# Side-chain replacements in a minibinder against a DUF5611 domain-containing protein

A phenylalanine on a helix of the target, a DUF5611 domain-containing protein, lay amid the site covered by an 83-residue helical minibinder. Strands and charged loops bordered that helix. All structures and changes in binding described here were computed, and none was measured.

Target sequence: MARDYPVKKGIDISLEAIATKCREFSGDVKVSQKSVTLAIPGIKRLEISINGKNLAIETENDTDFKDFAQTIKIYNNLVESITGYSSKERKKKFGKI

Starting binder: SEENELSEEEREVIEEALLEILKIIAEENGEDEEFVEEFARDIAKRMNKDEVVEAFEILMKKNPEYRDVFERALEILKEFFAQ

The two are predicted to dock like this:
Amino acid sequence: MARDYPVKKGIDISLEAIATKCREFSGDVKVSQKSVTLAIPGIKRLEISINGKNLAIETENDTDFKDFAQTIKIYNNLVESITGYSSKERKKKFGKI
Amino acid sequence: SEENELSEEEREVIEEALLEILKIIAEENGEDEEFVEEFARDIAKRMNKDEVVEAFEILMKKNPEYRDVFERALEILKEFFAQ
């Protein structure tokens, strides 16, 4: 279930730059040679990798955390942080991404 | 138990209900529709009846401006599950 996200020009998408931003969302961010991995409430594994100029995100959800609205809000904030685009900007510029 | 498991038809109804509610709560404008759709589908597929009731109760409690909608939905779901 990987989703591909465009990145705003000028945003550093090296894995370490991504990991630094992700540490604002989780205290246990893991960096490998190919991806950054963390958890947020409602998503037990969130894996971010570089796909050319884009970031690819794969999620494994956690049904034990039942405040699903909070999960969606946190996810959108995280994607905005690492890509430089809010969900509104993505919809406006790229359509239904 | 198996009576606590959702049928395939029940999961489809729950998925559609969750999608509508989550879009409303997360302020639908600019929301990542693909993520929300995939998220709703995945959690509807994996929850049992008790978990669905718990999730709707939590959503209602955390989003009190939509309480009447959630209370009605919960009543319908509990009647549906009791059949």
């Amino acid at each position: 279930m990987a989703r591909d996200y465009p990145v705003k020009k000028g945003i550093d998408i090296s894995l370490e730059a991504i990991a630094t931003k992700c540490r604002e969302f989780s205290g246990d961010v893991k960096v490998s040679q190919k991806s950054v991995t963390l958890a947020i409430p409602g998503i037990k594994r969130l894996e971010i990798s570089i796909n050319g100029k884009n970031l690819a995100i794969e999620t494994e959800n956690d049904t034990d955390f039942k405040d699903f609205a909070q999960t969606i809000k946190i996810y959108n904030n995280l994607v905005e942080s690492i890509t430089g685009y809010s969900s509104k900007e993505r919809k406006k510029k790229f359509g239904k991404i | 138990s198996e009576e606590n498991e959702l049928s395939e038809e029940e999961r489809e109804v729950i998925e559609e209900a969750l999608l509508e509610i989550l879009k409303i709560i997360a302020e639908e404008n600019g929301e990542d529709e693909e993520f929300v759709e995939e998220f709703a589908r995945d959690i509807a597929k994996r929850m049992n009846k008790d978990e669905v009731v718990e999730a709707f109760e939590i959503l209602m409690k955390k989003n009190p401006e939509y309480r009447d909608v959630f209370e009605r939905a919960l009543e319908i779901l509990k009647e549906f599950f009791a059949q």

Every replacement was made in the binder. Each mutant was built on, and compared with, the running best, initially the starting design.

## 1. F35L/E51Q

Binder Phe35, in helix 2, packed against target Arg3, Ile43, Ile72 and Tyr75, while Glu51, in helix 3, formed a salt bridge with target Lys66 and lay near Asp64. Predicted affinity fell sharply when they became leucine and glutamine. The complex could not be modelled with confidence, and the effects of losing the ring and the charge could not be separated.

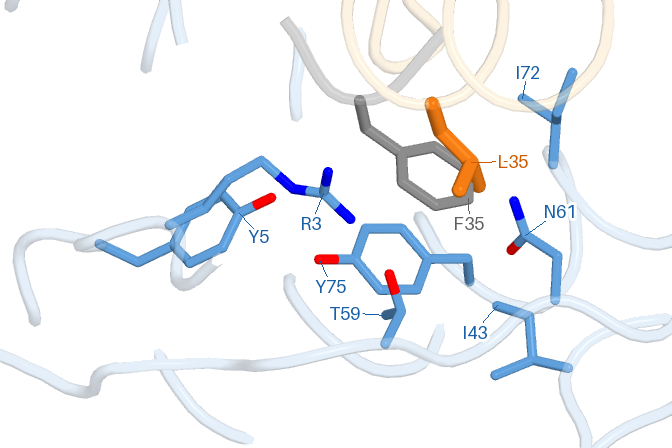
F35L near target Arg3, Ile43, Ile72 and Tyr75, with the old side chain gray, the new one orange and target residues blue. Only one of the repeated predictions is pictured each time, with dashes for its possible hydrogen bonds; the text follows the consensus of the predictions, so the two can differ.

## 2. L59N

Leu59, in binder helix 3, rested on target Ala69. Asparagine left predicted affinity essentially unchanged. It hydrogen-bonded to the backbone of target Lys66, Phe68 and Ala69, but binder Leu22 and Val36 lost hydrophobic contacts, so gains and losses may have cancelled.

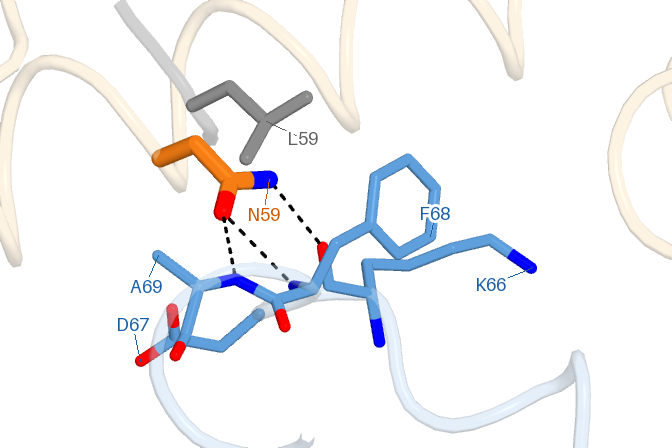
L59N beside target Lys66, Asp67, Phe68 and Ala69.

## 3. F39M

The ring of Phe39, in binder helix 2, lay against target Asn61, Phe68 and Thr71. With methionine there, predicted affinity fell. The new chain reached target Ile72 but left Asn61, and the binder's salt bridges to Arg90 and Lys91 disappeared. In these surroundings, a flexible chain may have supported the interface less well than a ring.

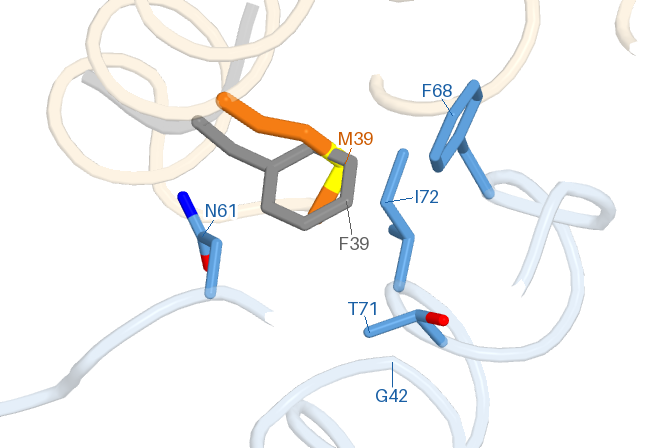
F39M among target Asn61, Phe68, Thr71 and Ile72.

## 4. I43F

Binder Ile43, in helix 2, touched target Thr63 and Phe68. Phenylalanine made no appreciable difference to predicted affinity. The ring extended to target Asn61 and Asp62, while binder Met47 lost contact with Thr63. There was evidently room for a larger residue, though filling it brought no net benefit here.

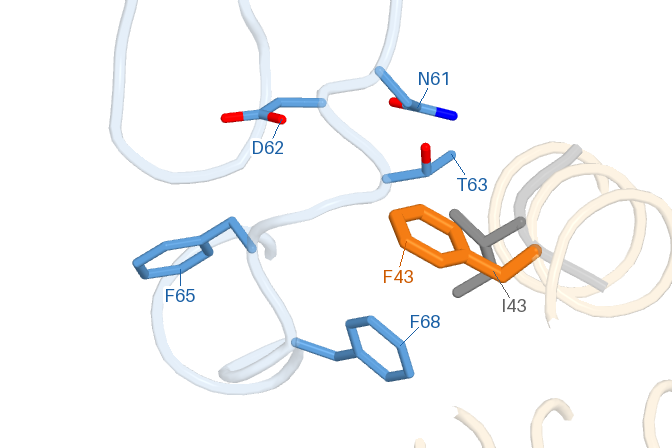
I43F with target Asn61, Asp62, Thr63 and Phe68.

## 5. E34G/F39M

Two residues of binder helix 2 changed: Glu34, which lay against target Arg3, and Phe39, which contacted Asn61, Phe68 and Thr71. Predicted affinity dropped. Gly34 only grazed the target, and Met39 again exchanged Asn61 for Ile72. Glycine can destabilize a helix, but F39M alone had produced a similar fall.

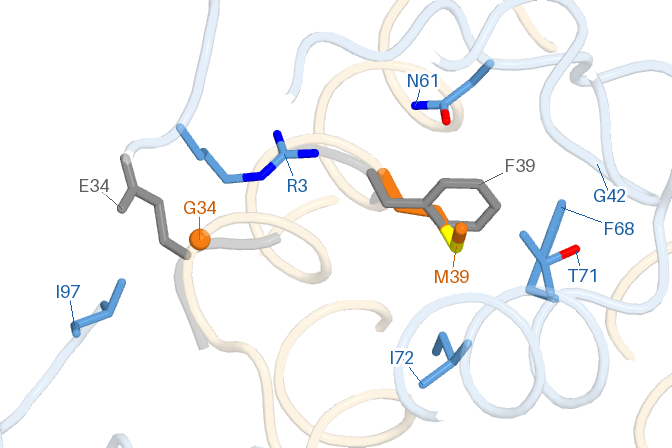
E34G/F39M with target Arg3, Asn61, Phe68, Thr71 and Ile72.

## 6. F35L

Binder Phe35, seated among target Arg3, Ile43, Ile72 and Tyr75, was now replaced on its own. A steep fall in predicted affinity followed. Leucine retained Ile72 and Tyr75 but reached neither Arg3 nor Ile43, suggesting that the ring was needed to span the gap between the target's helix and strand. This replacement could also account for the result of mutant 1.

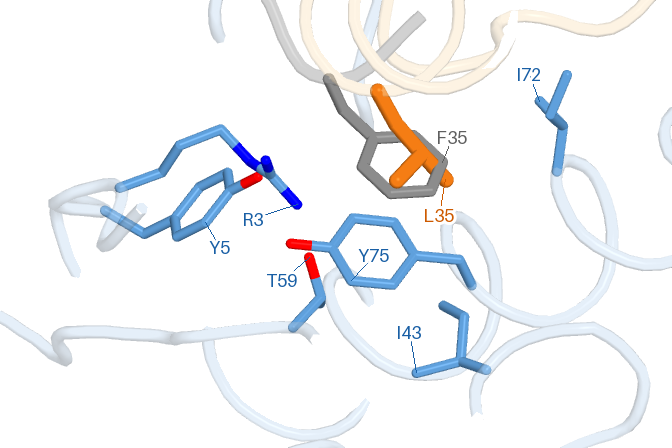
F35L with target Arg3, Ile43, Ile72 and Tyr75.

## 7. I43D/K62R

Binder Ile43 packed against target Thr63 and Phe68, whereas Lys62, in helix 3, only brushed Asp67. Predicted affinity fell far below that of the running best. Binder Arg62 gained a salt bridge to target Asp67, but Asp43 lost Thr63 and placed a carboxylate against Phe68. Partial burial of that charge was the likelier cause, although neither replacement was tested alone.

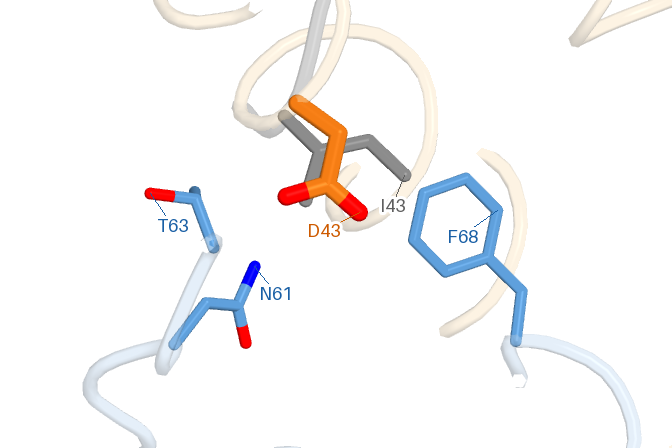
I43D near target Asn61, Thr63 and Phe68.

## 8. E38D

Glu38, in binder helix 2, formed a salt bridge with target Arg3. Predicted affinity held steady when it was shortened to aspartate. The bridge survived and a contact with target Met1 appeared, so either acid seemed able to serve.

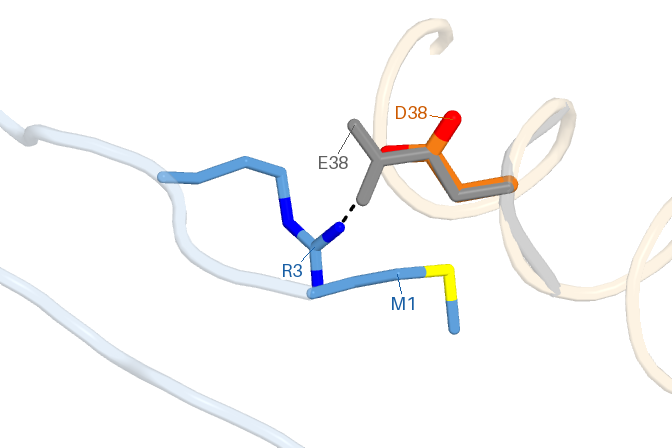
E38D beside target Met1 and Arg3.

## 9. L18R

Leu18, in binder helix 1, made only glancing contact with target Phe68. Arginine caused a large fall in predicted affinity, and no reliable pose emerged. So slight a contact did not explain the loss, but a charge here may have disturbed the binder's own packing or the hydrophobic surface facing Phe68.

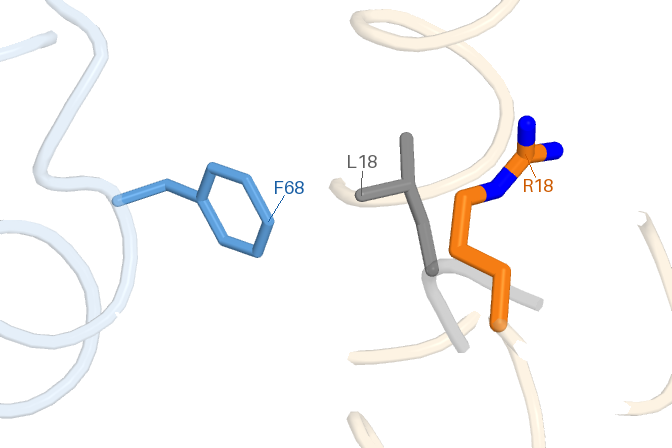
L18R near target Phe68.

## 10. A55P

The small side chain of Ala55, in binder helix 3, fitted against target Lys66 and Phe68. With proline, predicted affinity fell steeply and the binder's placement became uncertain. Proline lacks the backbone hydrogen that a helix uses for bonding, and it probably distorted helix 3 where it met the target.

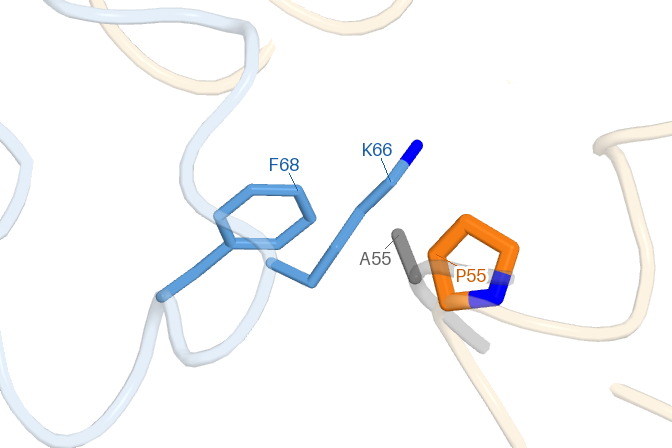
A55P with target Lys66 and Phe68.

## 11. E33I/E38Q/R46F

In binder helix 2, Glu33 and Glu38 formed salt bridges with target Lys91 and Arg3, respectively. Arg46 hydrogen-bonded to the backbone of target Asn61, touched Thr63 and lay near the like charge of Lys44. Replacing all three lowered predicted affinity greatly and left no trustworthy model of the complex. The combined loss of polar interactions was a plausible cause, but no single replacement could be blamed.

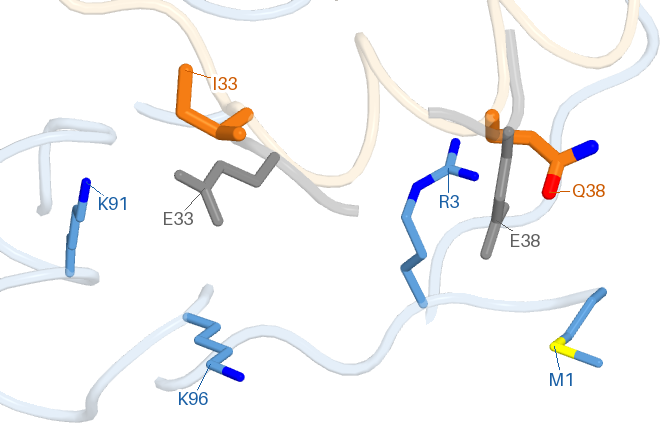
E33I and E38Q with target Met1, Arg3, Lys91 and Lys96.

## 12. E31G/F39M/L59N

Glu31, in the loop between binder helices 1 and 2, lightly touched target Ile72, Asn76 and Ser87. Binder Phe39 contacted target Asn61, Phe68 and Thr71, and Leu59 rested on Ala69. Predicted affinity rose, and this mutant became the running best.

The backbone of Gly31 hydrogen-bonded to target Ser87, and that of binder Asn29 to Asn76. Met39 packed against target Phe68, Thr71 and Ile72, while Asn59 again bonded to the backbone around Phe68. Alone, F39M had lowered predicted affinity and L59N had been neutral. Glycine may have let the loop settle closer to the target, but it was never tested separately, so the gain belonged to the combination.

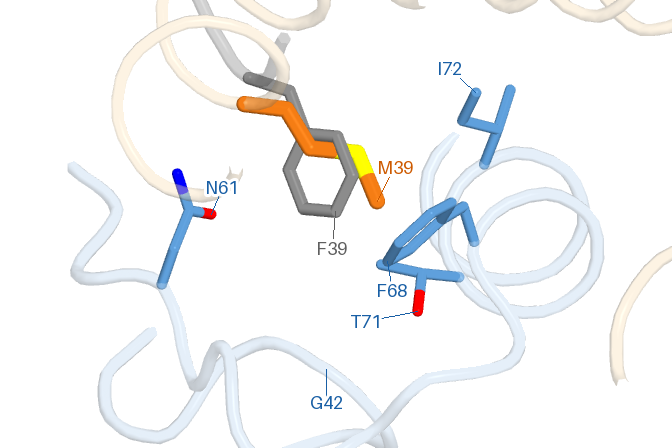
F39M with target Asn61, Phe68, Thr71 and Ile72.

## 13. L18M/E34V/E38L

In the running best, binder Leu18 packed against target Phe68, Glu34 lay against Arg3, and Glu38 formed a salt bridge with that arginine. The triple replacement reduced predicted affinity. Met18 kept its contact and Val34 added target Lys96 and Ile97, but Leu38 scarcely reached the target. Removing both acids beside Arg3 may have outweighed the added packing.

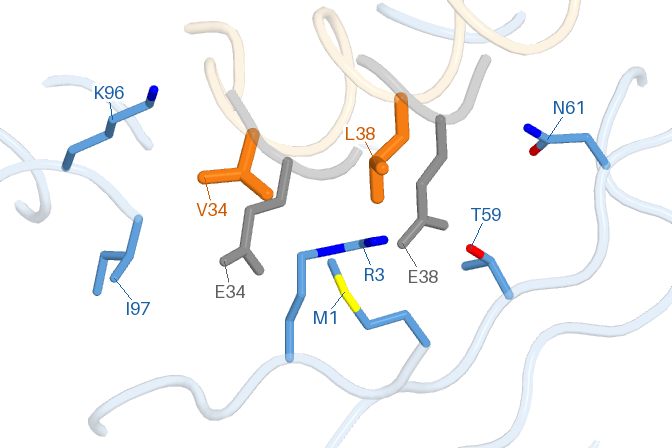
E34V and E38L with target Arg3, Lys96 and Ile97.

## 14. E27L/E34R/E51I

Glu27, in binder helix 1, paired with target Lys91, while Glu34 touched Arg3 and Glu51 was only marginally in contact with Lys66. Predicted affinity stayed about level. Leu27 gave up the salt bridge, Arg34 still lay against target Arg3, and Ile51 remained peripheral. These acids appeared dispensable, although a new bridge from binder Arg46 to target Asp64 may have compensated.

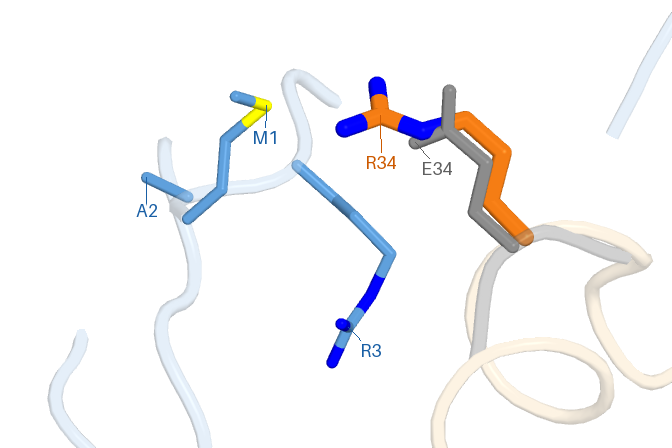
E34R near target Met1, Ala2 and Arg3.

## 15. F35Y/E38L/N63K

Binder Phe35 sat among target Arg3, Ile43, Ile72 and Tyr75, and Glu38 paired with Arg3. Asn63, in the loop after binder helix 3, hydrogen-bonded to target Asp67 and Lys73 and touched Ala69. Predicted affinity fell markedly. Tyr35 gained a hydrogen bond to target Asn61 but left Ile72, Leu38 could not form the salt bridge, and Lys63 held no stable contact. Any of these changes could have contributed.

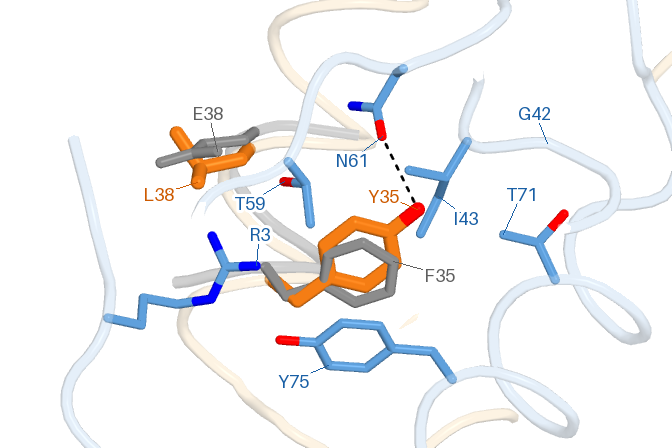
F35Y and E38L with target Arg3, Ile43, Asn61 and Tyr75.

## 16. I43F

In the running best, binder Ile43 packed only against target Phe68. Phenylalanine raised predicted affinity and was carried forward. The ring contacted target Thr63, Phe65, Lys66 and Phe68, and binder Phe70 also reached Phe68. The same replacement had been neutral in the starting design, which suggested that the changes retained from mutant 12, perhaps the neighbouring Met39, allowed a better fit.

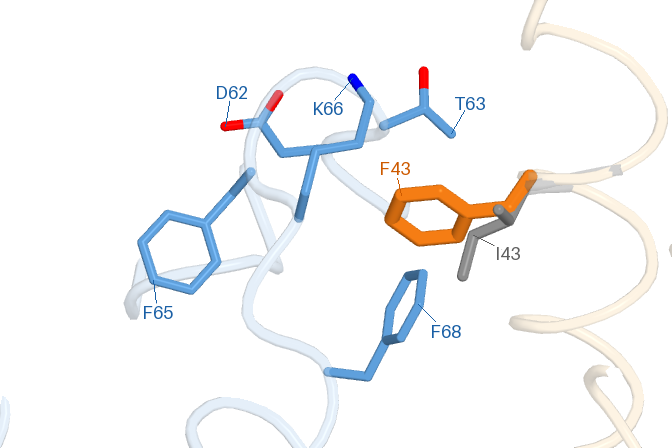
I43F with target Thr63, Phe65, Lys66 and Phe68.

## 17. Y66F

Tyr66, in a binder loop, lay against target Ala69. Removing its hydroxyl had little effect on predicted affinity. Phenylalanine kept the contact, so the hydroxyl apparently contributed little.

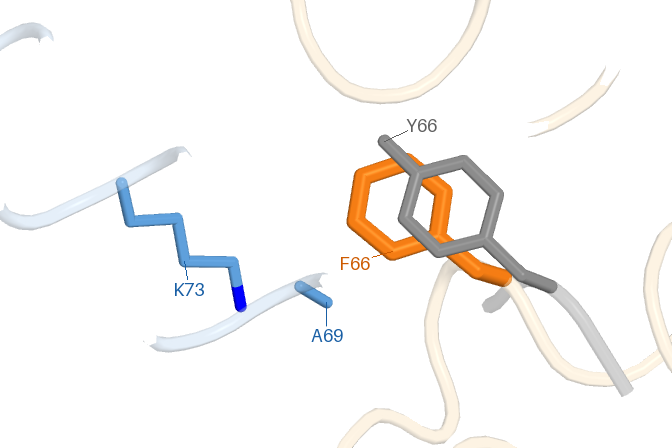
Y66F beside target Ala69 and Lys73.

## 18. E51K/N59E/F70M

Binder Glu51 touched target Lys66, and Asn59 hydrogen-bonded to the backbone of Lys66 and Phe68. Phe70, in binder helix 4, packed against target Phe68. The fall in predicted affinity was large. Lys51 and Met70 made no lasting contact, and Glu59 merely touched target Lys66, without the backbone bonds. Weaker enclosure of Phe68 and repulsion between Lys51 and target Lys66 were possible causes, but neither was isolated.

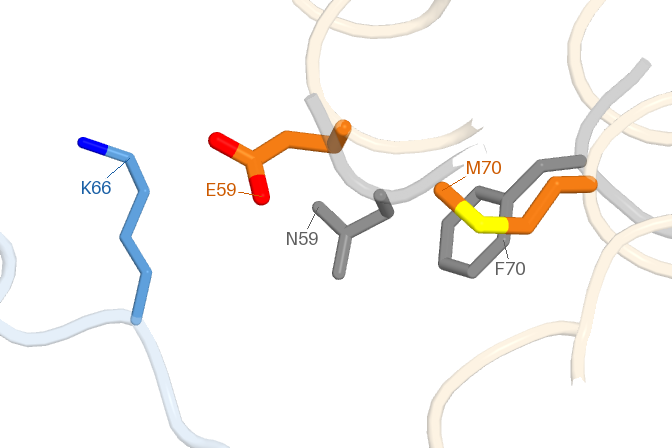
N59E and F70M near target Lys66, with the old binder superimposed on the new pose.

## 19. D42S/R46Q

In binder helix 2, Asp42 hydrogen-bonded to target Asn61 and Arg46 lay against Thr63. Predicted affinity rose with serine and glutamine, and both were kept. Ser42 touched Asn61 without the hydrogen bond, while Gln46 gained one to Thr63. Neutral polar groups may have been cheaper to bury here than charges, although the contacts did not establish which replacement mattered.

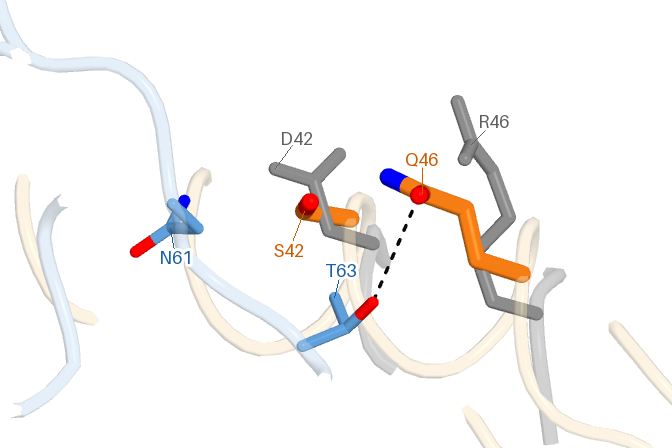
D42S/R46Q beside target Asn61 and Thr63.

## The final design

Mutant 19 was the overall best, carrying E31G/F39M/D42S/I43F/R46Q/L59N. Its interface was modelled with confidence, and its predicted affinity was far above that of the starting design.

Final binder: SEENELSEEEREVIEEALLEILKIIAEENGGDEEFVEEMARSFAKQMNKDEVVEAFEINMKKNPEYRDVFERALEILKEFFAQ

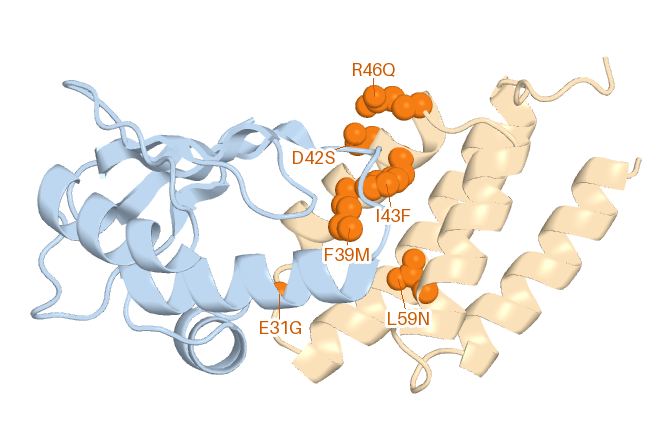
The final complex, with the target pale blue, the binder pale orange and side chains that differ from the start shown as orange spheres.

## What the predictions favored

The predictions favored a hydrophobic enclosure for target Phe68, supplied by binder Leu18, Leu22, Met39, Phe43, Ala55 and Phe70. They also favored phenylalanine at binder position 35, spanning target Arg3, Ile43, Ile72 and Tyr75. Met39 and Phe43 depended on context, since neither helped when placed alone in the starting design.

Around this core, the favored binder had an acid at position 38 for target Arg3 and neutral polar residues at 42 and 46 for Asn61 and Thr63. It also had glycine at 31 near target Ser87, and asparagines at 59 and 63 for the backbone around Phe68 and for Asp67. Support for these choices came mostly from combined replacements. Binder positions 27, 34, 51 and 66 appeared more tolerant.

The clearest replacements to avoid were leucine at binder position 35, arginine at 18 and proline at 55. Aspartate at 43, glutamate at 59 and loss of the acid at 38 were also disfavored, though only in combination with other changes.